Side-chain changes in a minibinder against a Pseudovibrio exalbescens HEPN domain

The surface covered by the binder lies on the RiboL-PSP-HEPN domain-containing protein of Pseudovibrio exalbescens. It is formed by helices and adjoining loops, and combines a hydrophobic patch with a more polar, partly charged border. The binder has 64 residues and meets this surface mainly through its second and third helices and the loop before the second.

Target sequence: MNNRQDVNTEHLSNIDPVFVDLFVVFSRFEHALIFADYVHQTRRGAEVNWDAFYRHIDQLDLVEMREKCPTIVEYPPKVLQKEEDKLVWKMKFEEISSQKDIFKAAKAVRNNLFHGGKTTYSNHDEWERQKTLVTEAKNLILYIVSKMPEVKKIFEEPLP

Starting binder sequence: SEEEEAEETLEKLIELAEKKGEKHPLAKLIKRQYEEMVKNLSEEEKIYLKNFFMKVLKKIFGIE

Predicted complex (target, then binder):
């Protein structure tokens, strides 16, 4: 019953639905890419062919893409990388100039969700910034889906 | 042990999602993403990740 009084669970209650929504959208998007033939075979099975996807989105309107995620473009996320046995935050996106750069930055927002329980929630301004980046990343994915008819069809299919 | 219980619950949810979705490839994709992400996390972040993925699976597959 109450042995849990000694366990801090406040970080578990800080899982904002918008973060879950981004991950759901991203997961459905990657699934849709695989089944729309942005796919290659690996030893682990079928995986997204990111190079083929990047070549396709190079054709999208850069201004329209930037408008979906202005904070990501102007103030991009840092990337957490493991160097030896140590985690280090690095500036990876110093200048975002291409559709590929924009998408990679949005993907970094998705990947950083899992570090928010430790570092992102300690400061109100960082929390609000995280929610802004997450919202923008979701909007970017939905914009891209809207421009790829076969991806959109699969993305919108109901699941069982 | 709390981590072990969360791990078992997540694996059970993945199995239920695969059965309910008629082995839908999205469940396998999500499991693969979880396995890749967990490798670079602290123990506290792993607990957060497991609870996060439980919410994702419940939302996608309507489990609960």

All structures and binding outcomes here are computational predictions, and none has been tested by experiment. Each candidate is made from, and compared with, the best design so far, called the parent sequence. Changes always refer to binder residues.

(1) With Q33K/I60E, the predicted affinity of the binder for the target falls. In the parent sequence, Q33 of the second helix rests on target F23 and hydrogen-bonds to target S27 and E30, while I60 of the third helix lies against target V24. The candidate cannot be placed reliably on the target. Lysine lacks glutamine's ability to both donate and accept hydrogen bonds, and glutamate puts a charge beside a valine, so either change could be responsible. Neither is kept.

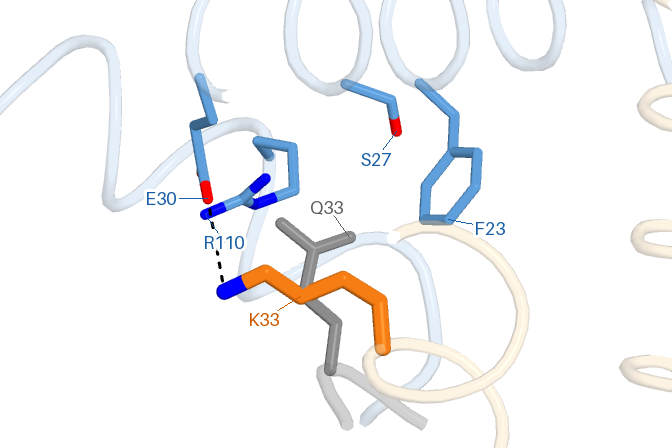
Q33K near target F23, S27, E30 and R110, with the old side chain in gray, the new one in orange and target residues in blue. Dashes in these pictures mark polar contacts in a single prediction; the text follows the consensus of the predictions, so the two can differ.

(2) With L29N in place, the binder is predicted to underperform the parent sequence. L29, in the second helix, lies against target E30 and H31, and with asparagine there the binding geometry becomes uncertain. Although these target residues are polar, their carbon chain and ring offer surface that leucine can cover, probably better than a shorter, polar amide can. L29 stays.

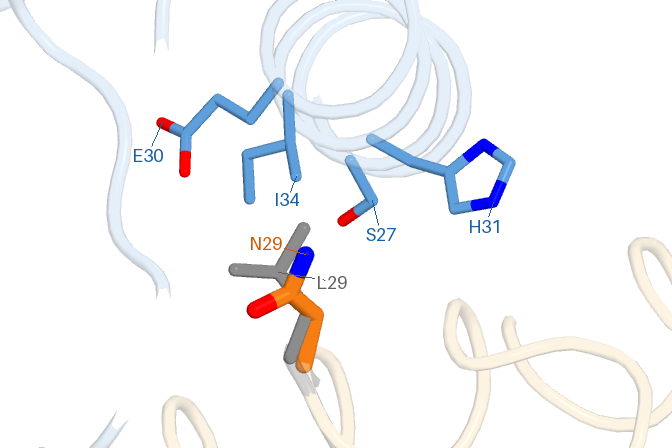
L29N with target S27, E30, H31 and I34.

(3) This candidate carries Y48V and, in the model, roughly matches the parent sequence in binding the target. Y48, in the third helix, touches target I15 and F114; valine retains F114 and exchanges I15 for L12. Elsewhere, binder L29 gains contact with target I34, while the hydrogen bonds from binder Q33 to target S27 and from binder R32 to the backbone of target R44 disappear. A smaller nonpolar side chain thus seems adequate here, but it brings no clear gain and Y48 is retained.

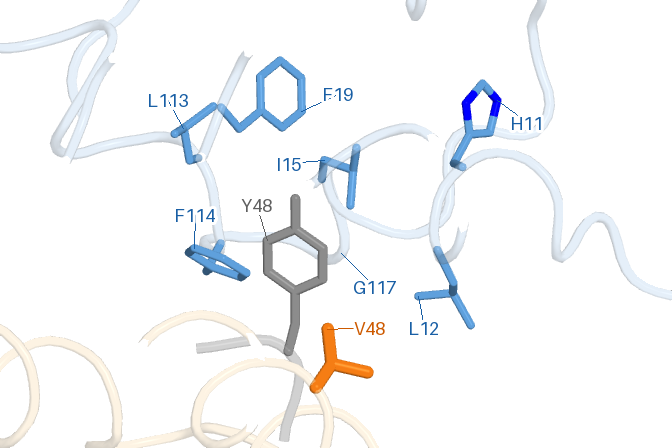
Y48V among target L12, I15, F19, L113 and F114.

(4) As far as predicted binding goes, E22G/K28E/E36D is beneficial. Position 22, in the loop, and position 28, in the second helix, have no persistent target contact before or after. Further along that helix, E36 forms a salt bridge with target R44 but also lies close to the like-charged target E47. The shorter aspartate keeps the bridge without that close approach, and binder E44 gains contact with target L12. Reduced repulsion is a plausible explanation, although the changes are not separated. All three enter the parent sequence.

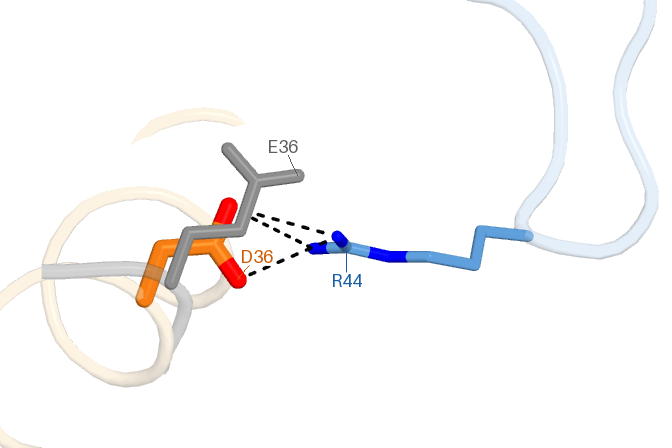
E36D beside target R44.

(5) If I60F is made, the binder is expected to bind the target less well. I60 covers target V24, whereas the phenylalanine candidate has no well-defined binding mode. Hydrophobicity alone therefore appears insufficient: a large, rigid ring may not fit where a branched aliphatic side chain does. The change is dropped.

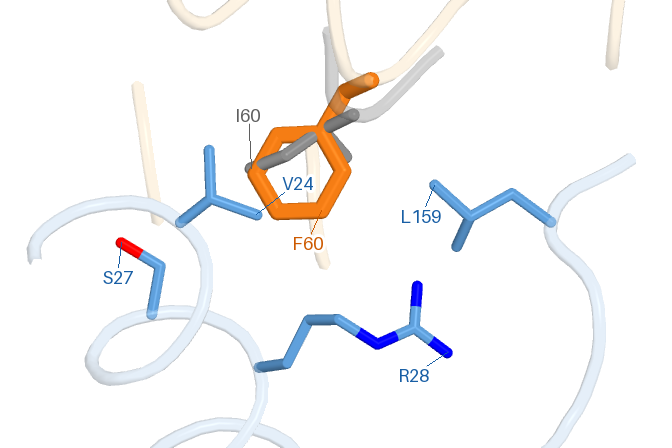
I60F with target V24, S27, R28 and L159.

(6) Carrying M37F, the binder is predicted to attach to the target more firmly. M37, in the second helix, contacts target F23, R110 and F114. Phenylalanine keeps both aromatic partners and meets target N111 in place of R110, while binder H24 picks up contact with target L159. A rigid ring probably fills the space by the two target phenylalanines better than flexible methionine does. As the only change, M37F accounts for the gain, and it is carried forward.

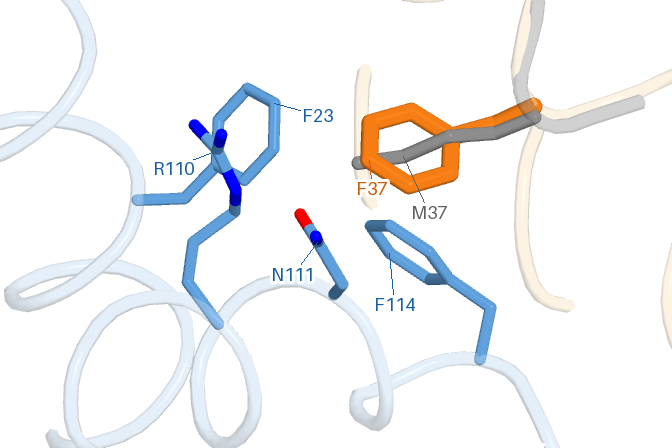
M37F with target F23, R110, N111 and F114.

(7) With P25G/K55A, the computed affinity rises. The loop residue P25 lies on target F35, whereas glycine only grazes target H31. In the third helix, K55 touches target I15 and V20, and alanine keeps V20 alone. Binder H24 gains a backbone hydrogen bond to target H31 but leaves L159, binder L26 leaves target S27, and binder K39 approaches the like-charged target R44. Glycine may free the loop to form the new bond, and alanine removes a charge from beside nonpolar residues, but their contributions cannot be told apart. Both join the parent sequence.

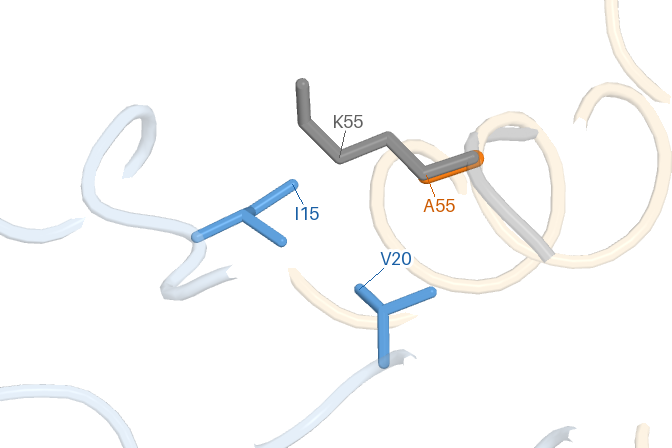
K55A beside target I15 and V20.

(8) With L41M/F53E in place, the binder appears in the prediction to fall far short of the parent sequence. L41, in the loop between the second and third helices, contacts target F114 and H115, and F53 of the third helix contacts target F23 and F114. No dependable complex emerges for the candidate. Leucine to methionine is chemically mild, so a carboxylate facing the aromatic patch is the likelier cause, though it is not tested alone. Both changes are discarded.

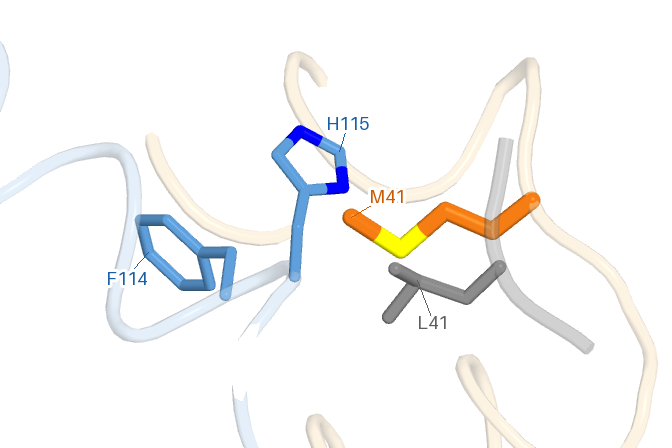
L41M beside target F114 and H115.

(9) This candidate carries D36E/F37M, which restores two starting residues, and is predicted to underperform the parent sequence. E36 still forms the salt bridge with target R44 and also lies against it. F37, which in the current parent sequence touches target F23, R110, N111 and F114, loses N111 on becoming methionine. Binder A55 also leaves target V20, although binder H24 and L26 regain contacts. The result agrees with the benefit of phenylalanine in candidate 6 and says little about position 36 alone. D36 and F37 remain.

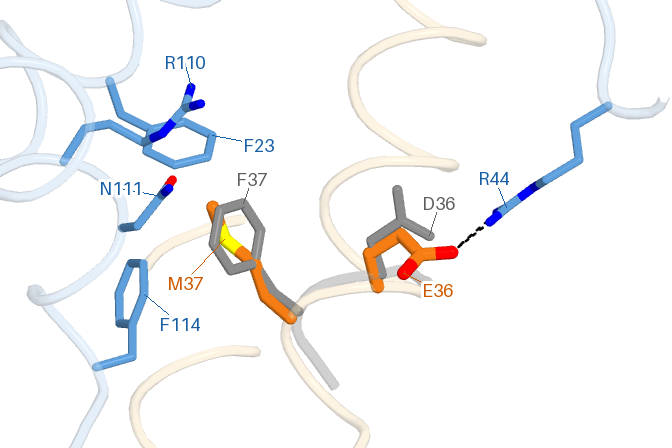
D36E/F37M with target F23, R44, R110, N111 and F114.

(10) For predicted binding, Y48R/F52H is strongly detrimental. Both positions face the hydrophobic patch from the third helix: Y48 touches target I15 and F114, and F52 sits among target I15, F19, V20, F23 and F114. The model no longer settles on a bound arrangement. A charged arginine and a polar histidine would both be costly to bury here, and the tolerance of valine at 48 need not extend to a charge. Neither change is adopted.

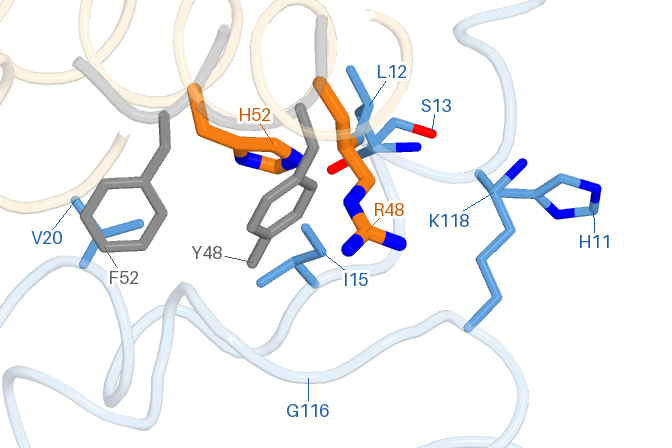
Y48R/F52H near target H11, L12, I15 and V20.

(11) If K23R/H24G is made, the binder is expected to bind the target about equally well. The loop residue K23 touches target H31, E157 and L159, forms a salt bridge with E157 and hydrogen-bonds to the backbone of target I154, but lies near the positive target R28. Arginine maintains none of this. G24 loses the contact of H24 with target F35 and keeps the backbone hydrogen bond to H31. Binder K39 also moves away from target R44. Relief of repulsion may offset the losses, or these side-chain contacts may contribute little. The parent sequence is unchanged.

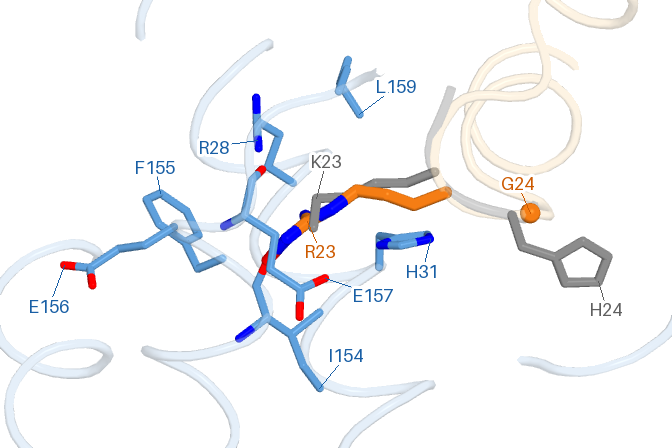
K23R/H24G with target R28, H31, I154, E157 and L159.

(12) Carrying F53W, the binder is predicted to attach much less firmly. F53 contacts both F23 and F114 of the target, but tryptophan keeps only F23. Binder Q33 also loses its contact with target F23, and a regained contact between binder L26 and target S27 does not compensate. The larger indole probably fits poorly and disturbs its neighbours. Together with candidate 8, this suggests that both size and nonpolar character matter at 53, and phenylalanine is kept.

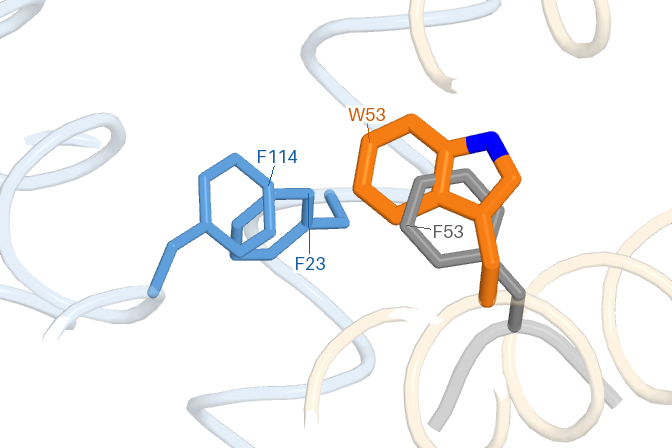
F53W beside target F23 and F114.

(13) With K20R/I30A/E45Q, the modelled affinity falls sharply. The original residues, one in each helix, only brush the target: K20 at P160, I30 at S27, and E45 at F114 and H115. The candidate nevertheless has no reliable docked position, which such light contacts do not explain. I30A might weaken the binder's own core, but that is conjecture. None of the changes is retained.

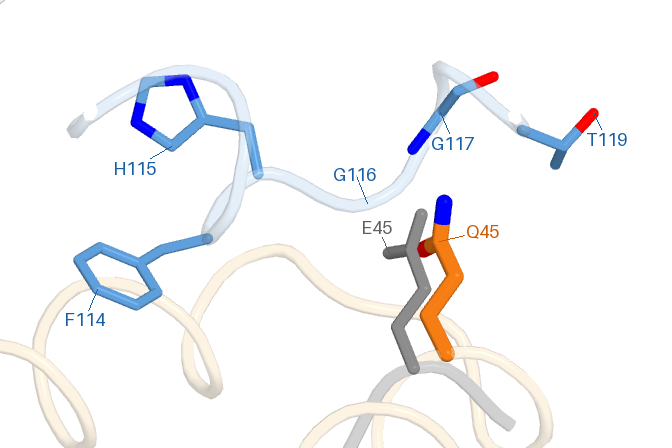
E45Q near target F114, H115 and T119.

(14) With L49V/F52W in place, the binder is predicted to underperform the parent sequence by a wide margin. L49, in the third helix, rests on target F114, and F52 occupies the middle of the hydrophobic patch. How the candidate would bind is left unresolved. Valine shortens the reach toward F114 and favors a helix less than leucine does, while tryptophan may overfill the site of F52. Either could cause the loss, and both are set aside.

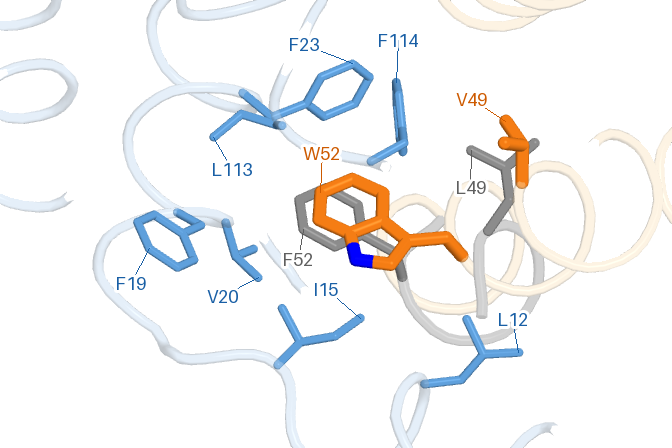
L49V/F52W among target I15, F19, V20, F23 and F114.

(15) This candidate carries L26K/Y48H and is computed to bind far more weakly than the parent sequence. L26, early in the second helix, lies against target H31 and L159, and Y48 against target I15 and F114. No trustworthy placement is obtained. Both changes put more polar groups where nonpolar surface made contact, which may explain the result. Histidine at 48, like arginine earlier, is tested only alongside another change, so its own cost is unknown. L26 and Y48 stay.

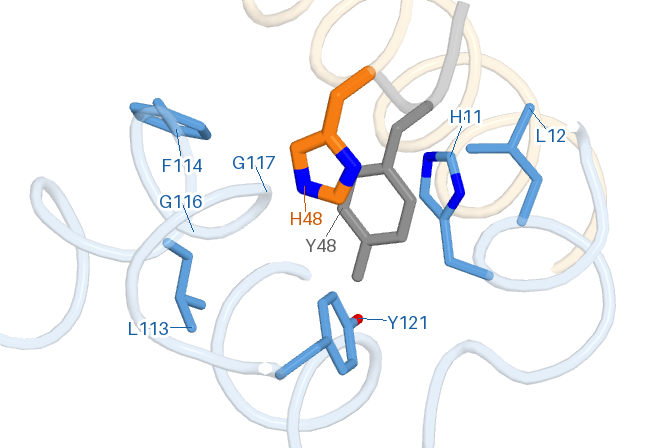
Y48H near target H11, L12, L113 and F114.

(16) In terms of predicted binding, A55K/F61S is highly detrimental. Lysine keeps the contact of A55 with target V20 and regains target I15, while position 61 in the third helix has no lasting target contact as either residue. Binder F37 loses target R110, and binder L26 gains target S27. These small shifts hardly account for so large a loss. Because K55 was present in earlier parent sequences, suspicion falls on F61S, which may remove support within the binder's fold. The pair is not carried forward.

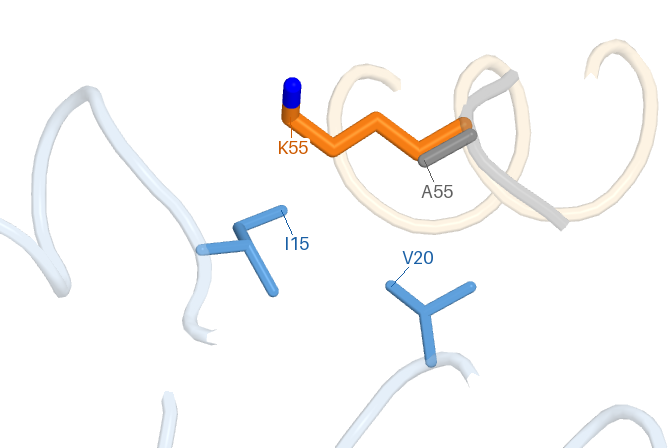
A55K beside target I15 and V20.

(17) If Q33Y is made, the binder is expected to bind the target much worse. Q33 lies on target F23 and hydrogen-bonds to target S27 and E30; with tyrosine, the complex cannot be modelled with confidence. The bulky ring probably cannot reproduce the amide's geometry. As with lysine in candidate 1, the replacement differs from glutamine in both shape and hydrogen bonding, and here the loss belongs to this position alone. Q33 is retained.

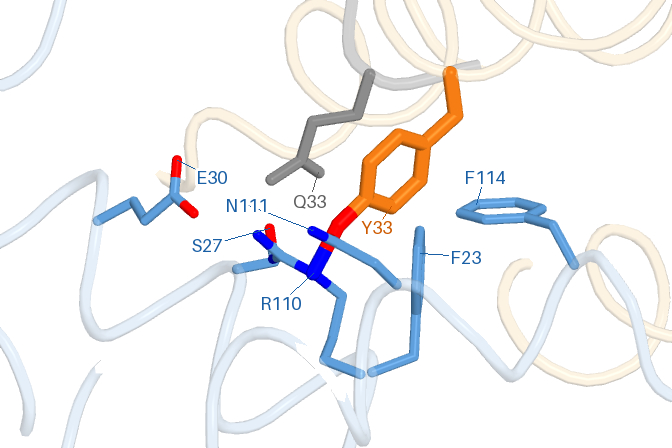
Q33Y with target F23, S27, E30, R110 and F114.

The best design overall is candidate 7, which differs from the start by E22G/P25G/K28E/E36D/M37F/K55A. It is predicted to bind far better than the starting binder, with a confidently modelled interface.

Final binder sequence: SEEEEAEETLEKLIELAEKKGGKHGLAELIKRQYEDFVKNLSEEEKIYLKNFFMAVLKKIFGIE

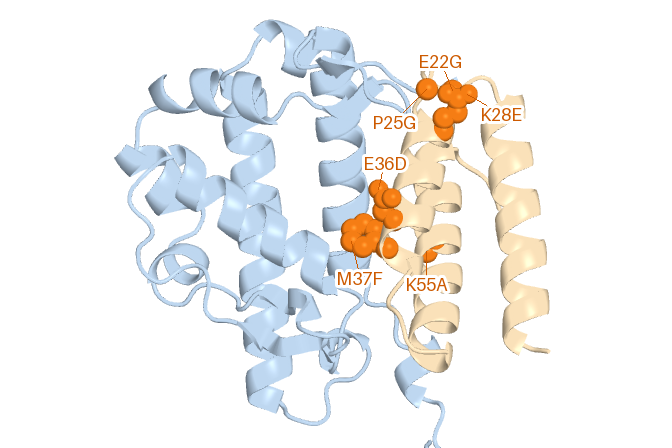
The whole final complex, with the target in pale blue, the binder in pale orange and the side chains that differ from the start as orange spheres.

The predictions favor a binder that covers the target's hydrophobic patch, especially F23 and F114, with closely fitted nonpolar side chains. Binder F37, F52 and F53 carry this region, supported by L41, Y48, L49 and V56. Phenylalanine is preferred to methionine at 37 and to tryptophan at 53, and isoleucine to phenylalanine at 60, over target V24. Position 48 accepts either tyrosine or valine.

At the polar border, the models favor binder Q33 against target S27 and E30, and leucine at 29 against target E30 and H31, with L26 alongside. The best design also pairs binder D36 with target R44 and binder K59 with target D21, and has glycine at 22 and 25, glutamate at 28 and alanine at 55, although none of these is tested alone. The side chains at 23 and 24 appear replaceable. The predictions argue against charged or polar groups facing the hydrophobic patch and against oversized rings at binder positions 33, 53 and 60. They also suggest caution in shrinking hydrophobic residues such as binder I30 and F61, which may support the fold while making little or no contact with the target.